Student: The target is the hydrogenase maturation factor HypB from Bacillota: MKRITIEKDVLKNNNDIAKRNREFLKNNNIFTINLLGSPGAGKTSVLEKIIDNITLNYNMAVIEGDLYTTKDAMRIEKHNIDVLQVNTGGACHLDASMIQKSLNYINTQQLDFLVIENIGNLVCPASYDLSEDIKVLVTSVTEGNDKPLKYPSMFQRPSVVILNKIDMLELTDFDKEEFYKDIYSINRDIKVFEISCRSNEGIKELSDYFINRIKNKKSRQY

The starting design is a 66-residue minibinder: MKELKEIIESAIKNMESDKELYKVTIDGETFMILVYKILRTGELAYEVFDENGEPVEVEGDVDLTQ

Backbone model:
Amino acid sequence: MKRITIEKDVLKNNNDIAKRNREFLKNNNIFTINLLGSPGAGKTSVLEKIIDNITLNYNMAVIEGDLYTTKDAMRIEKHNIDVLQVNTGGACHLDASMIQKSLNYINTQQLDFLVIENIGNLVCPASYDLSEDIKVLVTSVTEGNDKPLKYPSMFQRPSVVILNKIDMLELTDFDKEEFYKDIYSINRDIKVFEISCRSNEGIKELSDYFINRIKNKKSRQY
Amino acid sequence: MKELKEIIESAIKNMESDKELYKVTIDGETFMILVYKILRTGELAYEVFDENGEPVEVEGDVDLTQ
Repeated sequence: MKRITIEKDVLKNNNDIAKRNREFLKNNNIFTINLLGSPGAGKTSVLEKIIDNITLNYNMAVIEGDLYTTKDAMRIEKHNIDVLQVNTGGACHLDASMIQKSLNYINTQQLDFLVIENIGNLVCPASYDLSEDIKVLVTSVTEGNDKPLKYPSMFQRPSVVILNKIDMLELTDFDKEEFYKDIYSINRDIKVFEISCRSNEGIKELSDYFINRIKNKKSRQY
Repeated sequence: MKELKEIIESAIKNMESDKELYKVTIDGETFMILVYKILRTGELAYEVFDENGEPVEVEGDVDLTQ
């Protein structure tokens, strides 16, 4: 006897909680990003490279989503910022309830920038509203050209795509012209940063972008 | 997996919003099925994941018509 259960509309319950979290973050002028990308894309390395630039003048915290390891959180913690690891209990994603609880365990007083480093899976994490101001997708030249047209949901909603590991372009078959054509066919408004965490190319420009967004969030204070 | 294909096709046919996520358990195995509209083209699409968030390929031609 086969047993099949179907639970429809799982995102609907998330959205009410996300709305409340969003008001909290807005009222405290906290610029928040949802950092997405596969494990091979280099999400944690990108984060490590921008921390030092941002924390010169701004208070920063990280919510680190992971199934069972503290490895990424320990790397981020070495940069002397507030880091909270969230155990998803086997879920392939973070949800707004997890973020709501996390906001009780981090020091949000005088916090300027919150990074939610999402679980290192592709599409499932991208589907949930986590009260972020923007979704930021990290991808790399080593992942090939297939992803945009195979997983359009990943590219439909981000405001920013970080194309990492550009120092390795000549070691791969990655075609930048094809990549840009494909992502713009899905989302015309994506801003792309080409970077290398190894050579530091593009890291300053990326850091400056986030700093500008932090400033803009704070200047809307009444 | 005939069950996943049928569930996806039903989800597409009955889709009411631009994005719907289904949690489906078949004999103790959990799958997440995302059905959505590609906003720029209006084309309908689906993506399937296992309980660990890893992509699952559905064999056969899935009917994406409403």

How does it sit on the target?

Tutor: All structures and outcomes here are model predictions, with nothing measured in an experiment. The binder's first strand pairs with the target's N-terminal segment, backbone to backbone, while its first helix rests against target K2, I4 and I6. Its other strands and loops reach target V123, the stretch from Y151 to Q156, and the region around I186.

Student: The first round is K37Q. This binder lysine hydrogen-bonds through its backbone to target Q156. What happens?

Tutor: The prediction hardly moves, so the starting design remains the current lead. Q37 keeps the bond, which needs no particular side chain. A salt bridge also appears between binder D18 and target R157, without evident benefit.

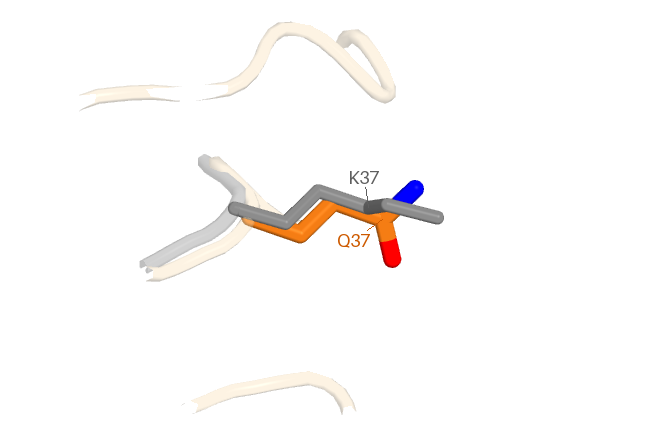
K37Q, with the old side chain gray and the new one orange; target residues, blue in these close-ups, are too distant to be drawn here. Only one of the repeated predictions is pictured each time, with dashes for its possible hydrogen bonds; the text counts only contacts that most of the models share.

Student: What about R40K? The arginine lies against target S185, I186 and R188, the last also positively charged.

Tutor: It is level by the score and is dropped. K40 touches target S185 and bonds to the backbone of Y184. It leaves R188 but also loses I186, so the changes may cancel.

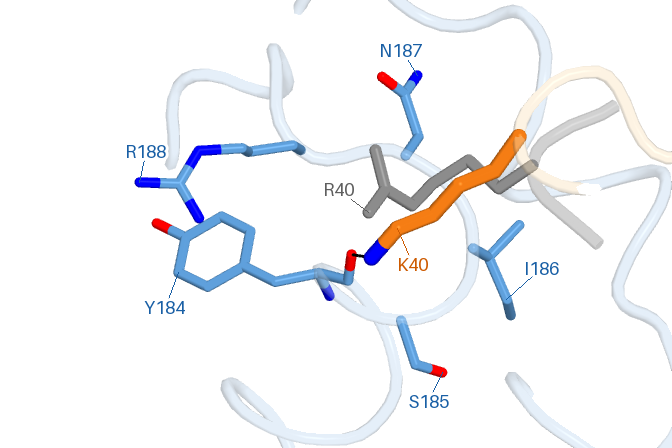
R40K beside target residues Y184 to R188.

Student: Next is K19W+R40I. Binder K19 touches target L11, bonds to the S127 backbone and sits near R157, while R40 still lies along S185, I186 and R188.

Tutor: The pair is predicted to bind better and becomes the current lead. W19 hydrogen-bonds to target S127 and packs against S153 and R157, and I40 keeps the arginine's neighbours. Each mutation removes a positive charge near a target arginine, which plausibly helps, but neither can be credited alone.

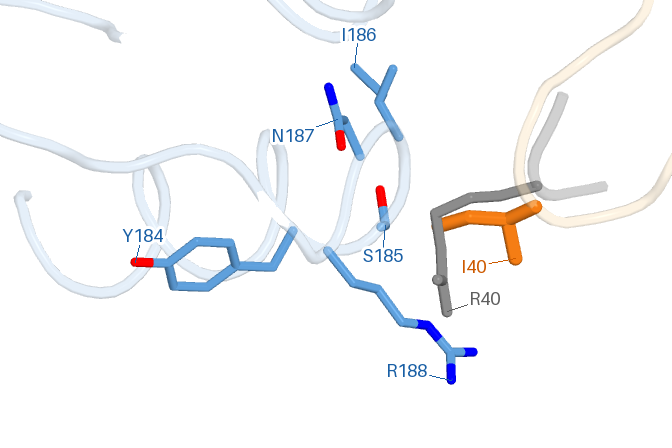
R40I, one mutation of the pair, beside target residues Y184 to R188.

Student: And T25N, where the threonine pairs with the backbone of target T5?

Tutor: The predicted effect is negligible, and T25 stays. Asparagine makes the same pairing, which relies on main-chain atoms.

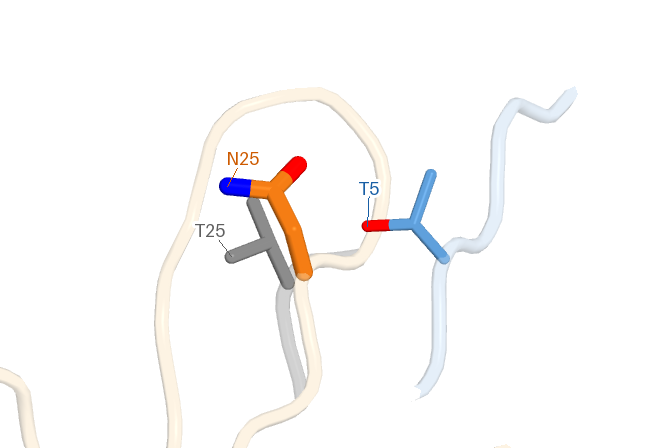
T25N opposite target T5.

Student: In the current lead, binder Y36 rests on target S153 and Q156. How does Y36F fare?

Tutor: It comes out ahead in the prediction and is carried forward. Without the hydroxyl, the ring packs on target P152 and S153, and binder E47 gains contact with target V123. Proline offers a nonpolar surface, which may suit the less polar ring.

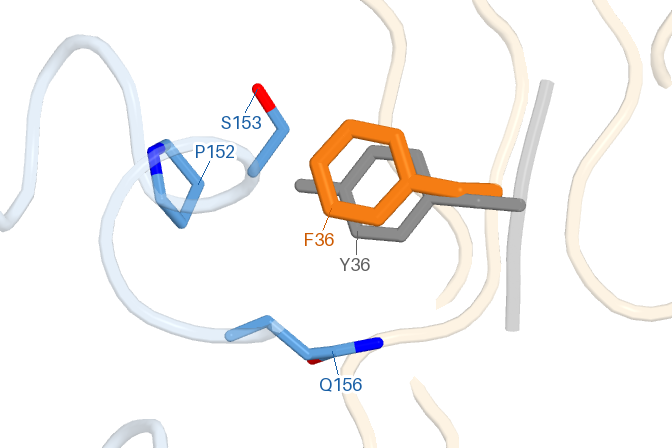
Y36F with target P152, S153 and Q156.

Student: Now E47M. The glutamate touches target V123 and Y151, and hydrogen-bonds to both the side chain and the backbone of S153.

Tutor: That design is far less likely to bind, by the model, so E47 stays. The model cannot place the binder with any confidence, leaving no new contacts to describe. Methionine cannot replace the carboxylate's hydrogen bonds, which suggests they anchor the interface.

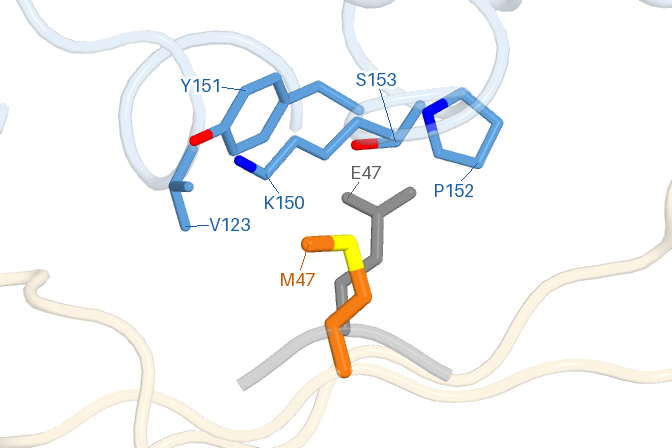
E47M with target V123 and K150 to S153.

Student: What does T25V do to the position that pairs with target T5?

Tutor: It ties with the current lead and is set aside. The backbone pairing survives with valine, as with asparagine, so side-chain polarity seems unimportant here.

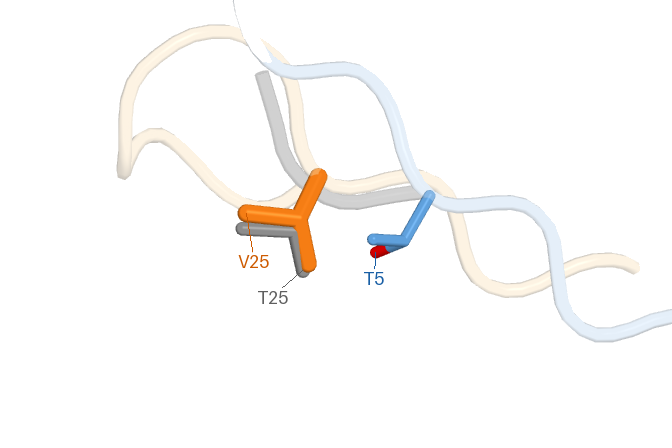
T25V opposite target T5.

Student: K37E reverses the charge on the residue whose backbone bonds to target Q156. What is the result?

Tutor: Predicted binding is essentially unchanged, and the lysine stays. E37 makes the same bond, and its side chain appears to have no partner on the target.

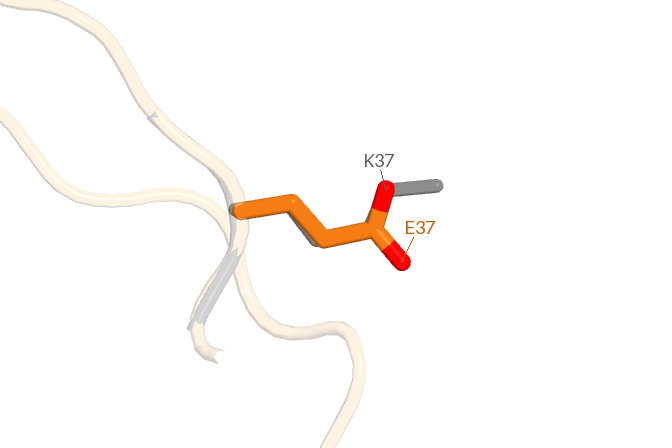
K37E, with no target residue near enough to draw.

Student: Then comes I40Q. The isoleucine now lies along target S185, I186, N187 and R188.

Tutor: Glutamine is superior by the score, giving a new current lead. It keeps those neighbours and adds a backbone hydrogen bond with target I186. Binder I38 also meets I186, and W19 reaches target Q156. An uncharged polar side chain may suit this largely polar patch and let the loop settle closer.

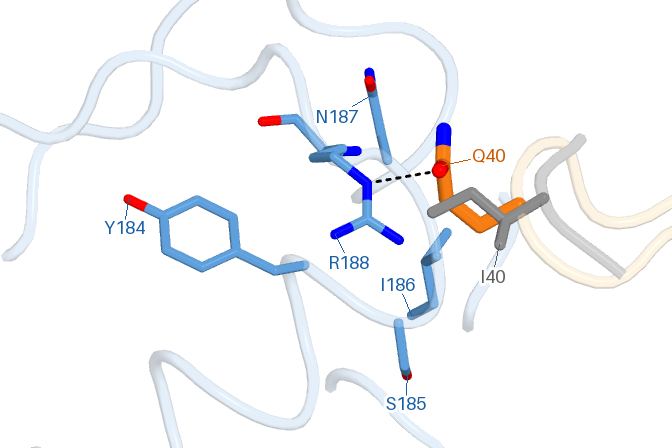
I40Q beside target residues Y184 to R188.

Student: With binder I38 now touching target I186, what about I38M?

Tutor: It comes out even in the prediction and is not adopted. Methionine reaches target P152 as well as I186, but the backbone bond between binder Q40 and I186 disappears, perhaps offsetting the gain.

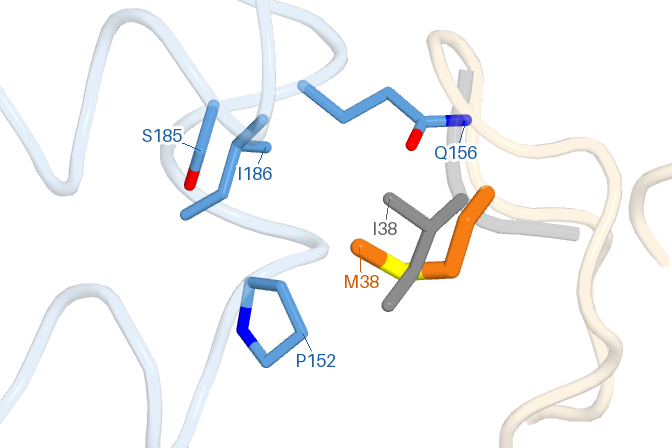
I38M with target P152, Q156, S185 and I186.

Student: Next is L21V+D27W+M32V. Binder L21 packs on target V10, L11 and Y128. D27 touches target K2 and bonds to the R3 backbone, and M32 only grazes target V10 and Y128.

Tutor: The predicted effect is negative, so the current lead stands. V21 loses target Y128, and V32 merely brushes C124. W27 keeps the backbone pairing and packs on target K2 and R3, but lacks aspartate's additional hydrogen bond. Binder E3 also loses its salt bridge with target K2. Shorter nonpolar side chains or weaker polar contacts could each be responsible.

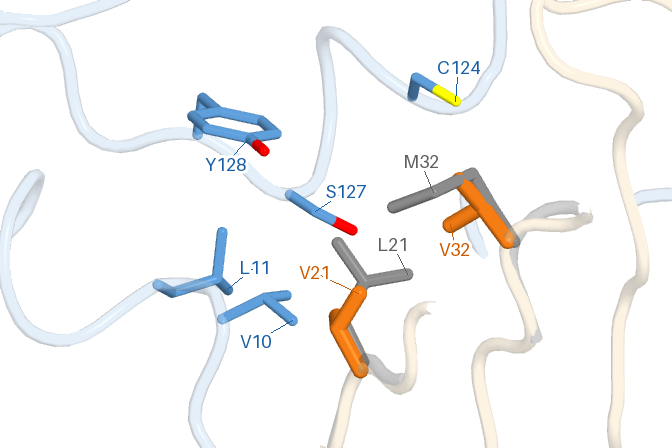
L21V and M32V with target V10, L11, C124, S127 and Y128.

Student: How about I7M+K37N+E51Q? Binder I7 packs on target I6, K37 has its backbone bond to Q156, and E51 is just within reach of target C92.

Tutor: The score barely separates it from the current lead, and none of these is kept. M7 and N37 preserve the old contacts, while Q51 has no lasting partner. Binder Y22 loses target I6 and binder I38 loses target I186, apparently at little net cost.

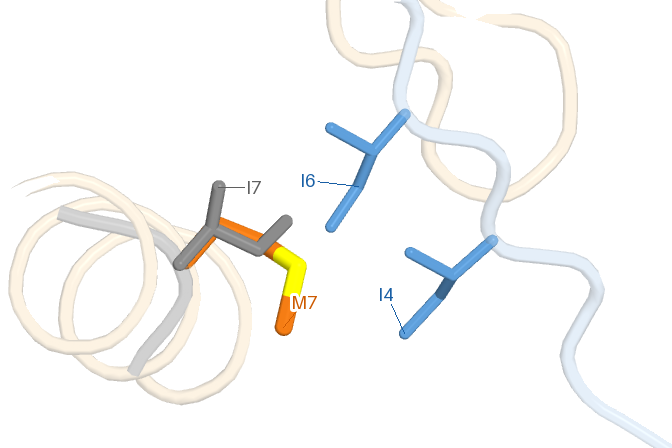
I7M with target I4 and I6.

Student: Now L21M+I38M+F49V. Binder L21 sits on target V10, L11 and Y128, I38 on I186, and F49 on V123.

Tutor: This combination is more likely to bind, by the model, and takes over as the current lead. M21 keeps target V10 and L11 and trades Y128 for C124 and S127. M38 spans P152 and I186, and V49 still touches V123. Binder M32 and L34 gain contact with target C124 and V123 respectively, although Q40 loses its backbone bond.

Closer nonpolar packing around V123 and C124 is a plausible reason. I38M alone was neutral, so the gain probably involves the other mutations or the combination.

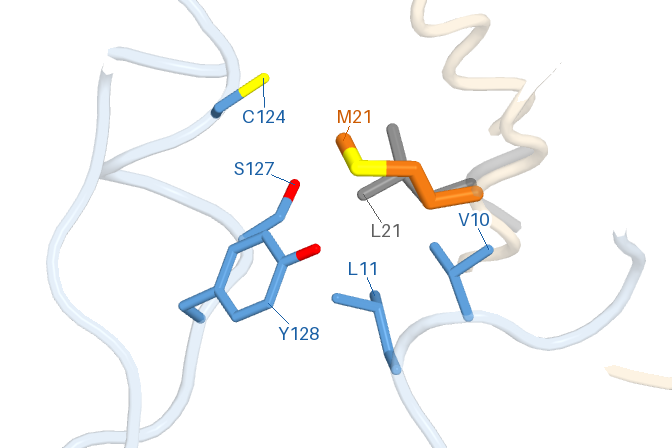
L21M with target V10, L11, C124, S127 and Y128.

Student: What of K23H+M38Y? Binder K23 pairs with and packs against target E7, and M38 lies on P152 and I186.

Tutor: It falls far behind in the prediction, and both mutations are discarded. H23 keeps the backbone pairing, touches target V10 and bonds to Y128, but no longer packs on E7. Y38 keeps P152 and loses I186, while binder E47 shifts from V123 to P152. Tyrosine may be too bulky there, or the lysine's charge near E7 may matter; this round cannot distinguish them.

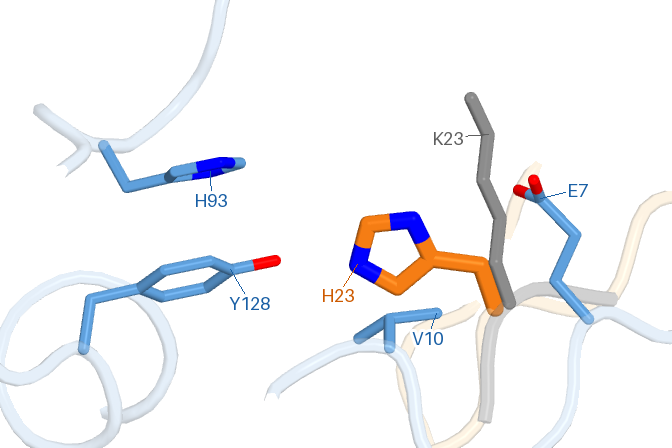
K23H with target E7, V10, H93 and Y128.

Student: And L34Q, where the leucine packs on target V123?

Tutor: It is predicted to bind much worse, so leucine stays. Q34 gives up V123 and hydrogen-bonds to target S127, while binder W19 loses its own bond to that serine. Binder M21 also comes away from target C124. The amide probably disrupts a nonpolar cluster and competes with W19, so a new hydrogen bond need not be a gain.

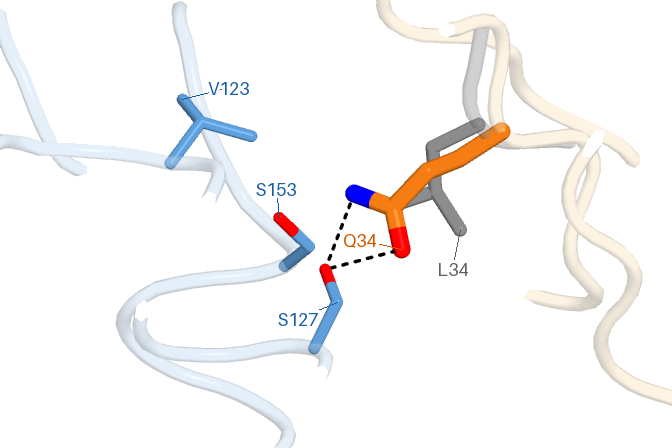
L34Q with target V123, S127 and S153.

Student: What about K37R, at the position whose backbone bonds to target Q156?

Tutor: It is neither superior nor inferior by the score, and the current lead is unchanged. Arginine keeps the bond, as did every other residue tried there.

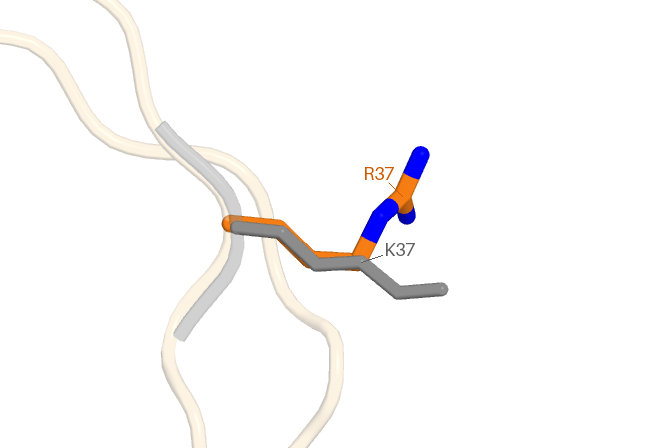
K37R, with no target residue near enough to draw.

Student: Which design is best overall?

Tutor: The one from round 13, which carries K19W+L21M+Y36F+I38M+R40Q+F49V relative to the start. It is predicted to bind far better than the starting design, with a confidently modelled interface.

Its sequence is: MKELKEIIESAIKNMESDWEMYKVTIDGETFMILVFKMLQTGELAYEVVDENGEPVEVEGDVDLTQ

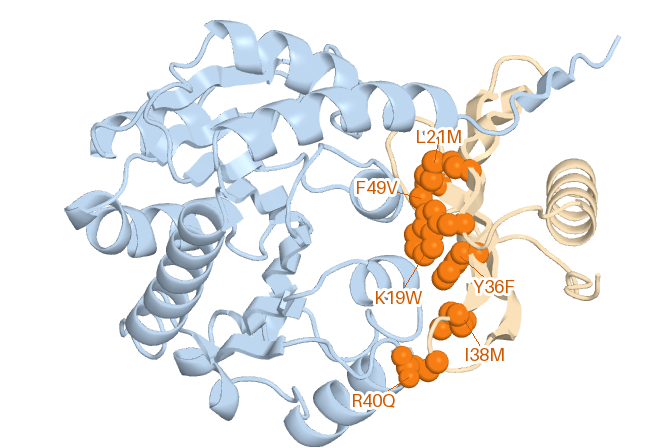
The whole final complex, with the target pale blue, the binder pale orange and side chains that differ from the start shown as orange spheres.

Student: So what does this target want from a binder?

Tutor: The predictions favor a strand that pairs with the target's N-terminal segment through binder positions 23, 25 and 27, with side chains making the difference elsewhere. The clearest preferences are glutamate at 47, bonding to target S153, and nonpolar leucine at 34, against V123. Phenylalanine at 36 is favored over tyrosine beside target P152. At 40, neutral glutamine is favored over isoleucine, and in the final model it hydrogen-bonds to target R188.

Tryptophan at 19, methionine at 21 and 38, and valine at 49 belong to the best design, though their gains came only in combinations. Positions 25 and 37 tolerate varied side chains, since their contacts run through the backbone.

The predictions argue against removing the carboxylate at 47 or putting a polar side chain at 34. With less certainty about the culprit, they also disfavor histidine at 23 together with tyrosine at 38, and valines at 21 and 32 together with tryptophan at 27.